The starting design was an antibody Fv against Gin, a bacterial inhibitor of sigma-G. The interfaces described here came from computer models, and all effects on binding were predicted rather than measured.

Target: MKNEDKLNVCISCNRDETIVPLVAITFAQQPTWICTQCLPTLIHEPQRLVEKFRSMDIDNTVDRQID

Starting design: VH: QVQLQESGPGLVKPSETLSLTCTVSGGSISSGNYNWGWIRQPPGKGLEWIGSISRKLYTFYNPSLKSRVTISVDTSKNQFSLKMNSMTAADTAVYYCAREGKVRSENYRGLISNFFDYWGQGTLVTVSS VL: QSALTQPPSVSGAPGQRVAISCTGSSADTGGPILVHWYQQLPRTAPKLLIYGEGNRASGVPDRFSGSQSGTSASLVITGLQPEDEADYFCQSDLSFTVARVFGTGTKVTVL

Here is the predicted structure of the unmutated complex.
């Protein structure tokens, strides 16, 4: 159940669900969203999405160190 | 307290390969969940990200430089390195190494961004014959 | 040509408030971004001031604050001091790539 105060964003373009429809997926054990305009990228160029996820290092033990 | 220090030649001839090393002290390069990055600044100009390497050894490069850049890690020396092929006068700049942290948005689920919290002092690399 | 545009310069008298904008191109940012800010004193490395959604880095005075909305952000310096005279850069990640991008830079002059 989503918190009403928070929005989800497309993993590819970062637009939120008030701007574009989002499709929910599971990606690297994480709930993830992709918008309908970026879904063709997931279909045809999936390596671009994997690379972006690796750049963000999203996993269950994500280090959130903020100095 | 983590500290970073760039080392390498200050002068490179055109068409040659630049090789720089960043030595990390006050902490292990392999501990924590940080990336390690290279940023450059031509004299009197702005900052340009060159690339970063993750703890898991994935590399990420500026698309405009990707074809000639390689970043690597030597954990036994607590160092990471930059190689840039085919240097030209346009590559004359101060080169910085930096630690790259991550922050999640509190308002947008799935939004994560990278920032550079510790920087080396920079090393000037001049490309001339 | 950077995806994040800043004014080339801003100025203020000691004690005044200045603001520096950082504006993303719609073609490159697309959606909300997190914007980080750096101060670069003459002949020194950049220093992190603000990261994420207005978080100050350790040791940064509270007269520095950051805010953002959509693809734009602002760094505000209140109580402007002579030592605040420096170049300031914003930085984010592009929405459609793995690229980290720095803004065009702003010189702050204390009058």
């Amino acid at each position: 159940m989503k918190n009403e105060d928070k929005l989800n964003v497309c993993i590819s373009c970062n637009r939120d669900e008030t701007i574009v429809p989002l499709v929910a997926i599971t990606f690297a054990q994480q709930p993830t969203w992709i918008c309908t305009q970026c879904l063709p990228t997931l279909i045809h160029e999936p390596q671009r999405l994997v690379e972006k996820f690796r750049s963000m290092d999203i996993d269950n033990t994500v280090d959130r160190q903020i100095d | 307290q983590v500290q970073l220090q760039e080392s390498g030649p200050g002068l490179v001839k055109p068409s040659e390969t630049l090789s720089l090393t960043c030595t990390v002290s006050g902490g292990s390069i392999s501990s924590g969940n940080y990336n390690w990055g290279w940023i450059r600044q031509p004299p009197g100009k702005g900052l340009e990200w060159i690339g970063s390497i993750s703890r898991k050894l994935y590399t990420f490069y500026n698309p405009s430089l990707k074809s000639r850049v390689t970043i690597s890690v030597d954990t036994s020396k607590n160092q990471f390195s930059l190689k840039m092929n085919s240097m030209t006068a346009a590559d004359t700049a101060v080169y910085y190494c930096a630690r790259e942290g991550k922050v999640r948005s509190e308002n947008y689920r799935g939004l994560i961004s990278n920032f550079f919290d510790y920087w080396g002092q920079g090393t000037l690399v001049t490309v001339s014959s | 040509q950077s995806a994040l545009t800043q004014p080339p310069s801003v100025s203020g008298a000691p004690g005044q408030r200045v603001a520096i904008s950082c504006t993303g191109s719609s073609a490159d940012t697309g959606g909300p971004i997190l914007v980080h800010w750096y101060q670069q004193l003459p002949r020194t490395a950049p220093k992190l001031l603000i990261y994420g959604e207005g978080n100050r880095a350790s040791g940064v005075p509270d007269r520095f604050s950051g805010s953002q909305s959509g693809t734009s952000a602002s760094l505000v310096i209140t109580g402007l001091q002579p030592e605040d005279e420096a170049d300031y850069f914003c930085q984010s990640d592009l929405s459609f790539t793995v690229a980290r991008v720095f803004g065009t830079g702003t010189k702050v002059t204390v009058l």

Residues are numbered sequentially along each chain, and antibody residues are labelled heavy or light. The long CDR-H3 loop paired its backbone with target Leu7 and Val9, while heavy Ile112 rested against target Met56 and Ile58. CDR-H2 met the helix around target Arg54 and the acidic loop beyond it. CDR-L3 lay between target Cys13 and that helix.

## Mutant 1

Heavy R104Y with light G31L and P32T was predicted to be neutral, so the parent sequence stayed. In CDR-H3, heavy Tyr104 packed against target Ile58, which arginine had only grazed. In CDR-L1, light Leu31 reached target Arg15, while light Thr32 remained peripheral. The pose shifted and contacts with target Asp57, Gln65 and Ile66 were lost, perhaps cancelling the gains.

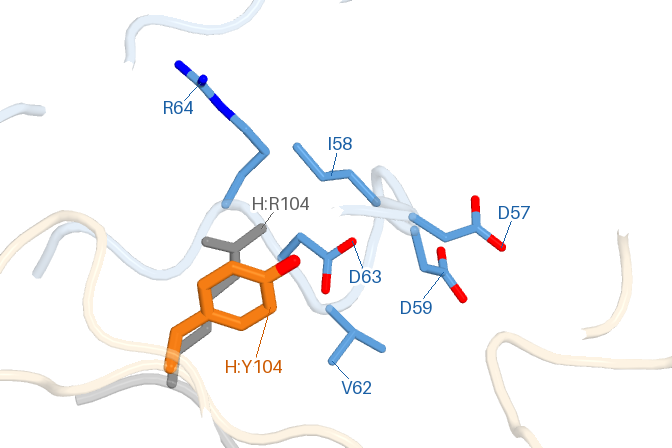
Heavy R104Y near target Ile58, Val62 and Arg64, with the old side chain gray, the new one orange and target residues blue. Dashes in these pictures mark polar contacts in a single prediction; the description keeps to bonds found in a majority of the models.

## Mutant 2

Pairing heavy R104N with light S58A left predicted affinity about the same, and neither was kept. Heavy Arg104 and light Ser58, in CDR-L2, had only skimmed the target's C-terminal stretch. Their smaller replacements made no lasting contact, so little seemed to be at stake.

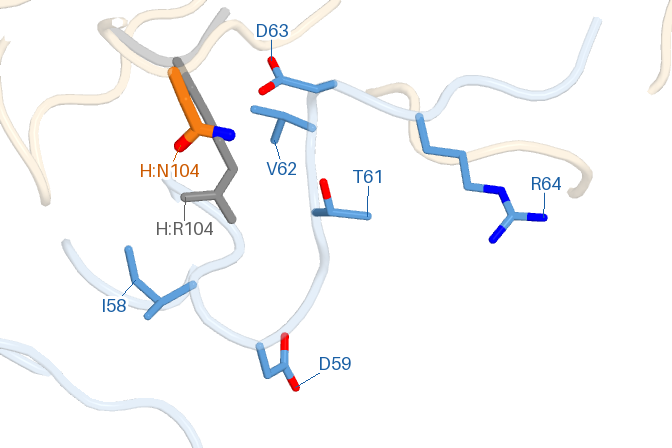
Heavy R104N beside target Ile58, Val62 and Arg64.

## Mutant 3

With heavy Y118R and light S95A, the mutant was expected to be a stronger binder and became the parent sequence. In CDR-L3, light Ala95 gave up serine's hydrogen bonds but still packed against target Cys13, and neighbouring light Phe96 gained a backbone hydrogen bond with target Ser12. Heavy Arg118, ending CDR-H3, came just within reach of target Asp67, a plausible charge match. Either mutation could have been responsible.

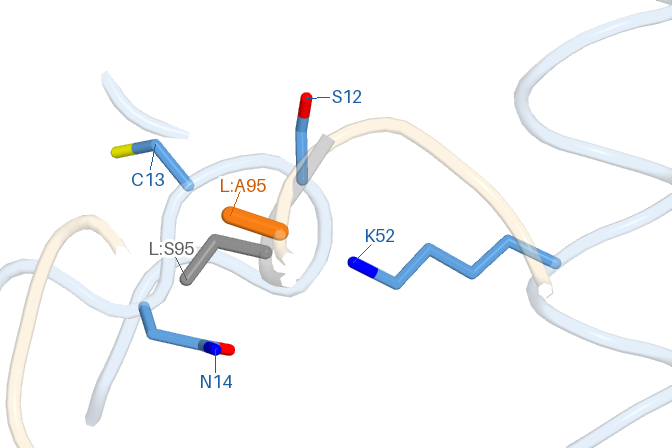
Light S95A among target Ser12, Cys13, Asn14 and Lys52.

## Mutant 4

Heavy F60I and R104W with light L94Y ranked lower and were discarded. In CDR-H2, heavy Phe60 had covered target Glu51, Arg54 and Ser55, whereas isoleucine reached only Ser55. Light Val98 also lost packing on this helix, suggesting that poorer coverage was costly. Heavy Trp104 traded target Ile58 for Arg64, and light Tyr94 found no partner.

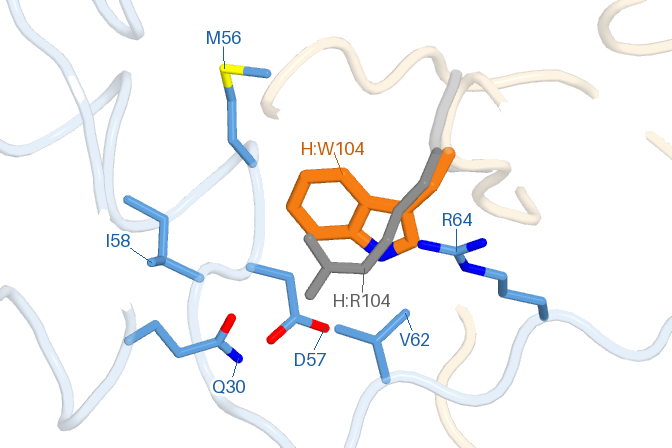
Heavy R104W near target Ile58, Val62 and Arg64.

## Mutant 5

The predicted effect of light G30Y and L94P was positive, and both were carried forward. Light Tyr30 gave CDR-L1 a ring to lay against target Arg15, which glycine had hardly touched. Light Pro94 formed a backbone hydrogen bond with target Lys52, possibly by stiffening CDR-L3 in a suitable shape. Nearby light-chain residues gained contacts with target Asn14, Cys38 and Met56.

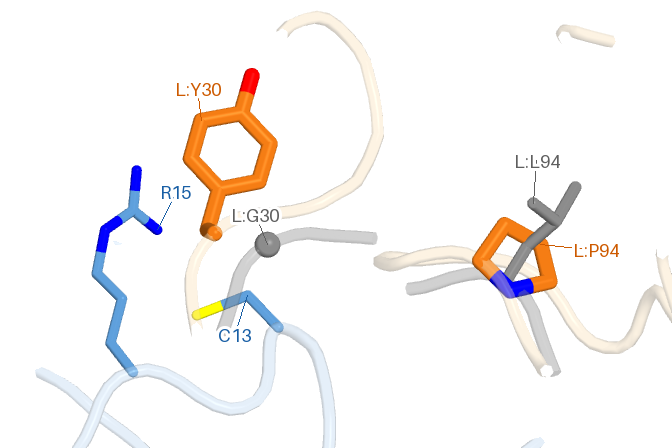
Light G30Y and L94P, with target Cys13 and Arg15.

## Mutant 6

Heavy N35M, Y58D and R109E were together expected to reduce affinity and were dropped. At the CDR-H3 tip, heavy Glu109 kept the backbone pairing and formed a salt bridge with target Lys6, but lost arginine's side-chain hydrogen bonds to target Asn3, Lys6 and Asn8. Heavy Asp58 lacked the ring that had packed against target Arg54, and heavy Met35 remained marginal. Complementary charges apparently could not replace the lost fit.

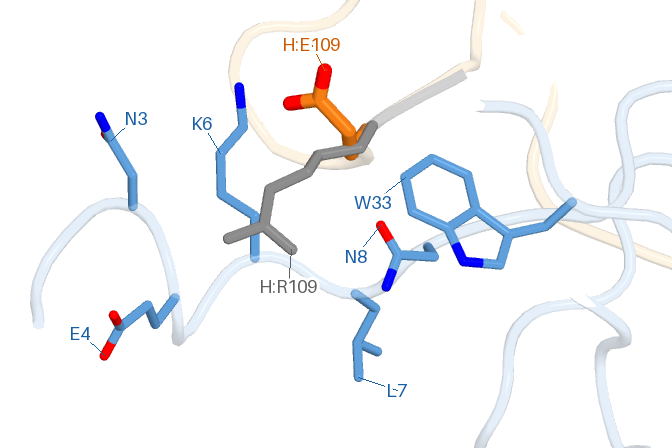
Heavy R109E with target Asn3, Lys6, Asn8 and Trp33.

## Mutant 7

Combining heavy F115I and light A95E was predicted to be deleterious, leaving the parent sequence in place. Heavy Ile115 still touched target Ile66 and light Glu95 still touched target Cys13, although light Val98 lost target Lys52. The contacts explained little, but a large, charged side chain may have fitted poorly beside the cysteine.

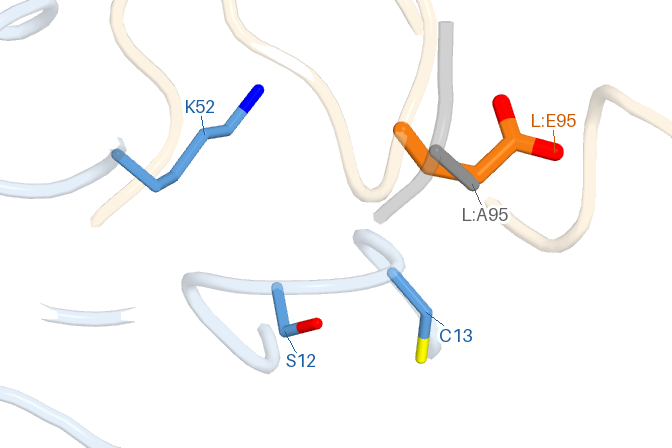
Light A95E near target Ser12, Cys13 and Lys52.

## Mutant 8

Light Y51K and D93S gave what was expected to be a weaker binder, so neither was retained. The framework ring of light Tyr51 had packed against target Ile66, a nonpolar partner that lysine did not engage. Light Ser93 lost target Met56, and CDR-L3 shed hydrogen bonds to target Lys52 and Ser55.

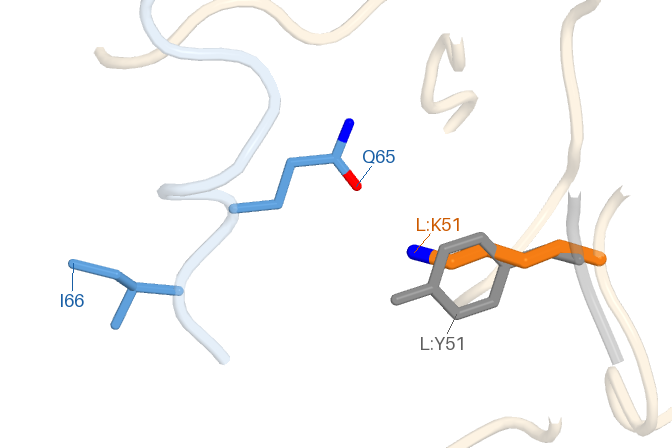
Light Y51K beside target Gln65 and Ile66.

## Mutant 9

Heavy I112Y with light D93E ranked level with the parent sequence and was not adopted. The larger heavy Tyr112 extended from target Met56 to Ile11 and Ile58, and light Glu93 preserved packing on target Met56. Lost polar contacts with target Glu51 and Lys52 may have offset the wider hydrophobic coverage.

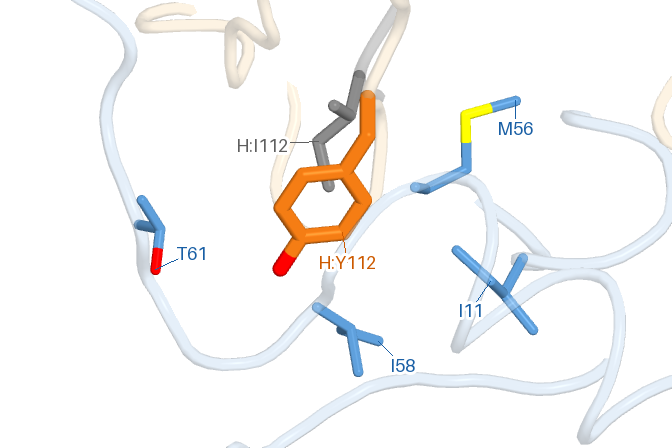
Heavy I112Y among target Ile11, Met56 and Ile58.

## Mutant 10

Heavy N35S and R99T with light D93N were expected to enhance affinity, and this became the parent sequence. Neither new heavy residue held a contact, and light Asn93 loosened its packing on target Met56. The benefit seemed indirect: heavy Arg55 gained a salt bridge with target Asp57, and both it and heavy Lys102 engaged target Asn60. The mutations may have let the loops settle differently.

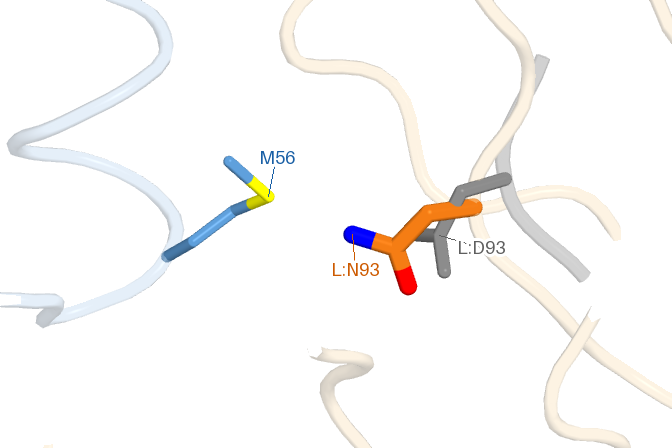
Light D93N next to target Met56.

## Mutant 11

For heavy G101P and K102R with light V98I, the predicted effect was negative, and the parent sequence stood. Heavy Pro101 reached target Ile66, and light Ile98 matched valine's contacts. Heavy Arg102 kept lysine's hydrogen bonds but packed against target Asn60 instead of Asp63. A salt bridge to target Glu51 vanished and other hydrogen bonds were exchanged, leaving the cause uncertain.

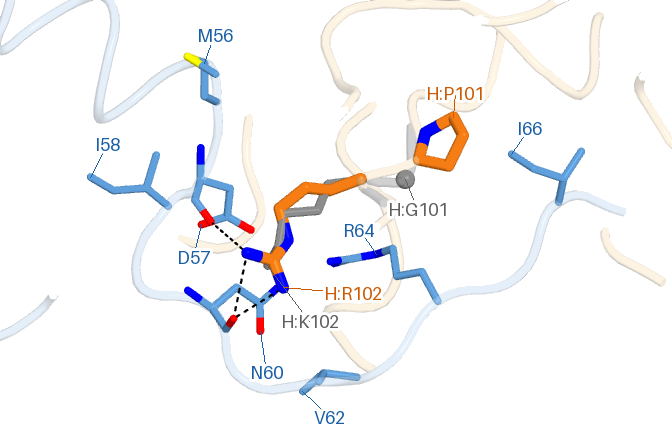
Heavy K102R and G101P near target Asp57, Asn60 and Ile66.

## Mutant 12

Heavy N107S and light N55D were predicted to be neutral and were set aside. Heavy Ser107, like the asparagine, only brushed target Lys6 and Leu7. Light position 55, in CDR-L2, made no lasting contact in either form, which probably explained the tolerance.

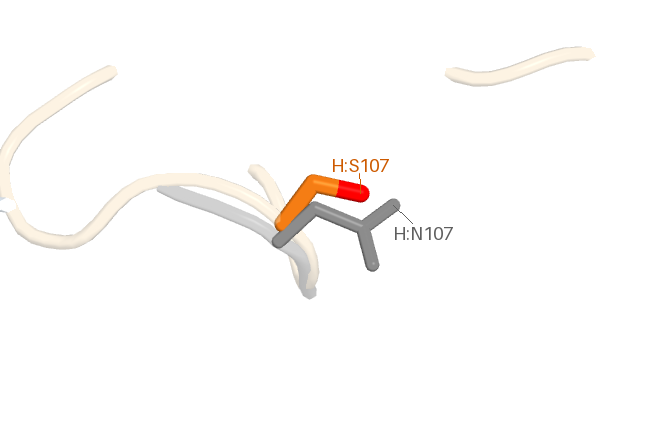
Heavy N107S, with no target residue close enough to be drawn.

## Mutant 13

Little change in affinity was expected from heavy D117G and R118T, which were not kept. Glycine gave up most of the aspartate's packing on target Ile66, and threonine lost arginine's hydrogen bond to the target Asp67 backbone. These contacts with the very end of the target therefore appeared dispensable.

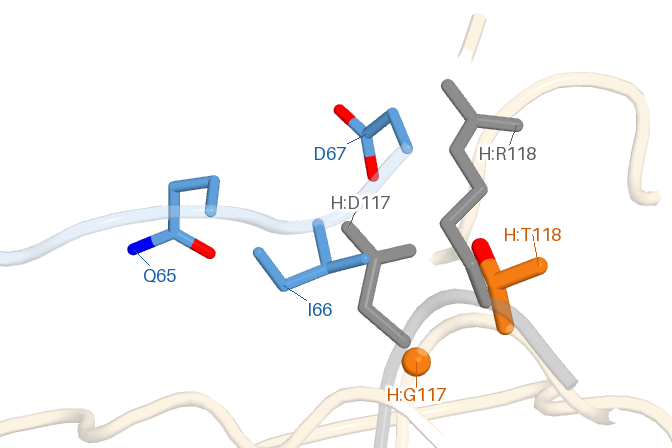
Heavy D117G and R118T beside target Gln65, Ile66 and Asp67.

## Mutant 14

The mutant carrying heavy Y34Q and Y58S ranked lower and was abandoned. In CDR-H1, heavy Gln34 lost only a faint contact with target Arg64. Heavy Ser58 could not reproduce tyrosine's packing on target Arg54, and heavy Leu111 lost target Val9. As in mutant 6, removing the ring at heavy position 58 was a plausible contributor.

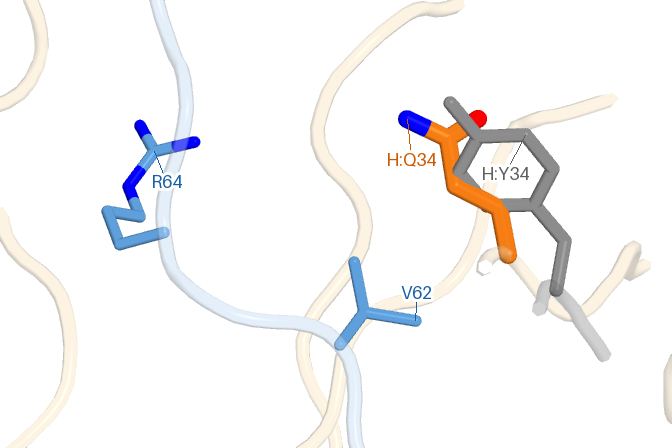
Heavy Y34Q near target Val62 and Arg64.

## Mutant 15

Heavy G110I with light A95G was expected to be a much weaker binder and was rejected. Heavy Ile110 added packing on target Trp33 and Ile58, but adjacent heavy Arg109 lost its backbone bond with target Val9, suggesting that the branched side chain distorted the pairing. Light Gly95 lacked the methyl group that had rested on target Cys13, and heavy Arg55 lost a salt bridge with target Asp59.

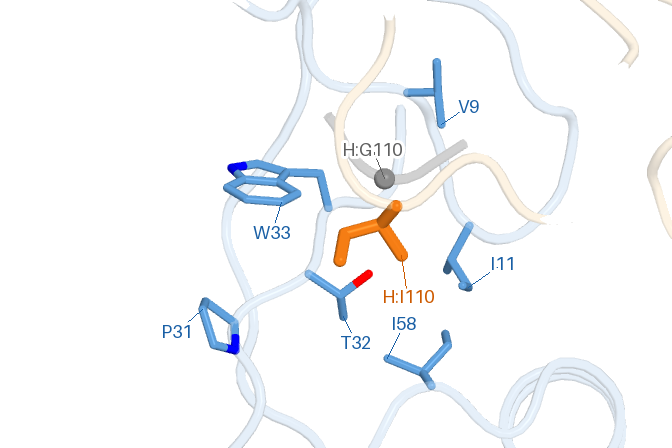
Heavy G110I among target Val9, Ile11, Trp33 and Ile58.

## Mutant 16

Heavy N33S, K102R and R109P were predicted to be deleterious and were not carried forward. Heavy Pro109 retained its packing, but having neither a backbone NH nor arginine's donors, it lost hydrogen bonds to target Leu7 and Lys6. Heavy Arg102 lost lysine's bonds to the target Asp57 and Asn60 backbone. Heavy Ser33 gave up only a slight contact with target Arg64.

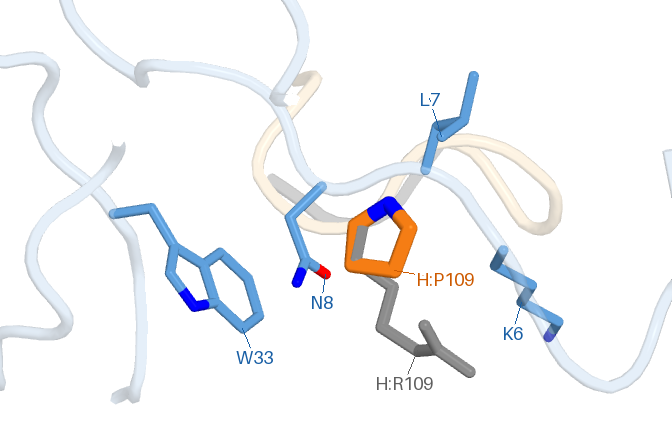
Heavy R109P with target Lys6, Leu7, Asn8 and Trp33.

## What the predictions favored

The best design was mutant 10, which ranked far higher than the start and had a confidently predicted interface. It carried heavy N35S, R99T and Y118R, and light G30Y, D93N, L94P and S95A.

Final design: VH: QVQLQESGPGLVKPSETLSLTCTVSGGSISSGNYSWGWIRQPPGKGLEWIGSISRKLYTFYNPSLKSRVTISVDTSKNQFSLKMNSMTAADTAVYYCATEGKVRSENYRGLISNFFDRWGQGTLVTVSS VL: QSALTQPPSVSGAPGQRVAISCTGSSADTYGPILVHWYQQLPRTAPKLLIYGEGNRASGVPDRFSGSQSGTSASLVITGLQPEDEADYFCQSNPAFTVARVFGTGTKVTVL

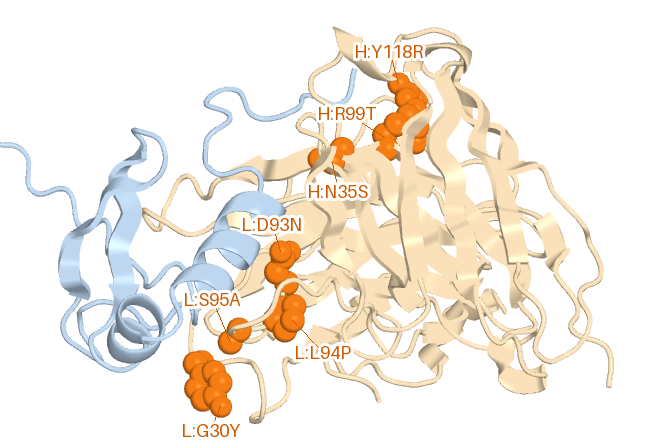
The final complex, with the target pale blue, the binder pale orange and side chains that differ from the start as orange spheres.

Because mutations always came in groups, individual preferences remained inferences. The predictions favored a CDR-H3 backbone paired with target Leu7 and Val9, with hydrogen-bonding arginine at heavy 109 and compact glycine at heavy 110. Target Met56 and Ile58 suited a hydrophobic residue at heavy 112. The acidic loop around target Asp57 suited basic residues at heavy 55, 56 and 102, with lysine preferred at the last.

Aromatic rings were favored at heavy 58 and 60 against the target's Arg54 helix, at light 30 against target Arg15, and at light 51 against target Ile66. In CDR-L3, proline at light 94 and alanine at light 95 suited target Lys52 and Cys13. The predictions argued against removing those rings, placing glutamate or glycine at light 95, or disturbing the CDR-H3 backbone pairing, even in exchange for extra packing.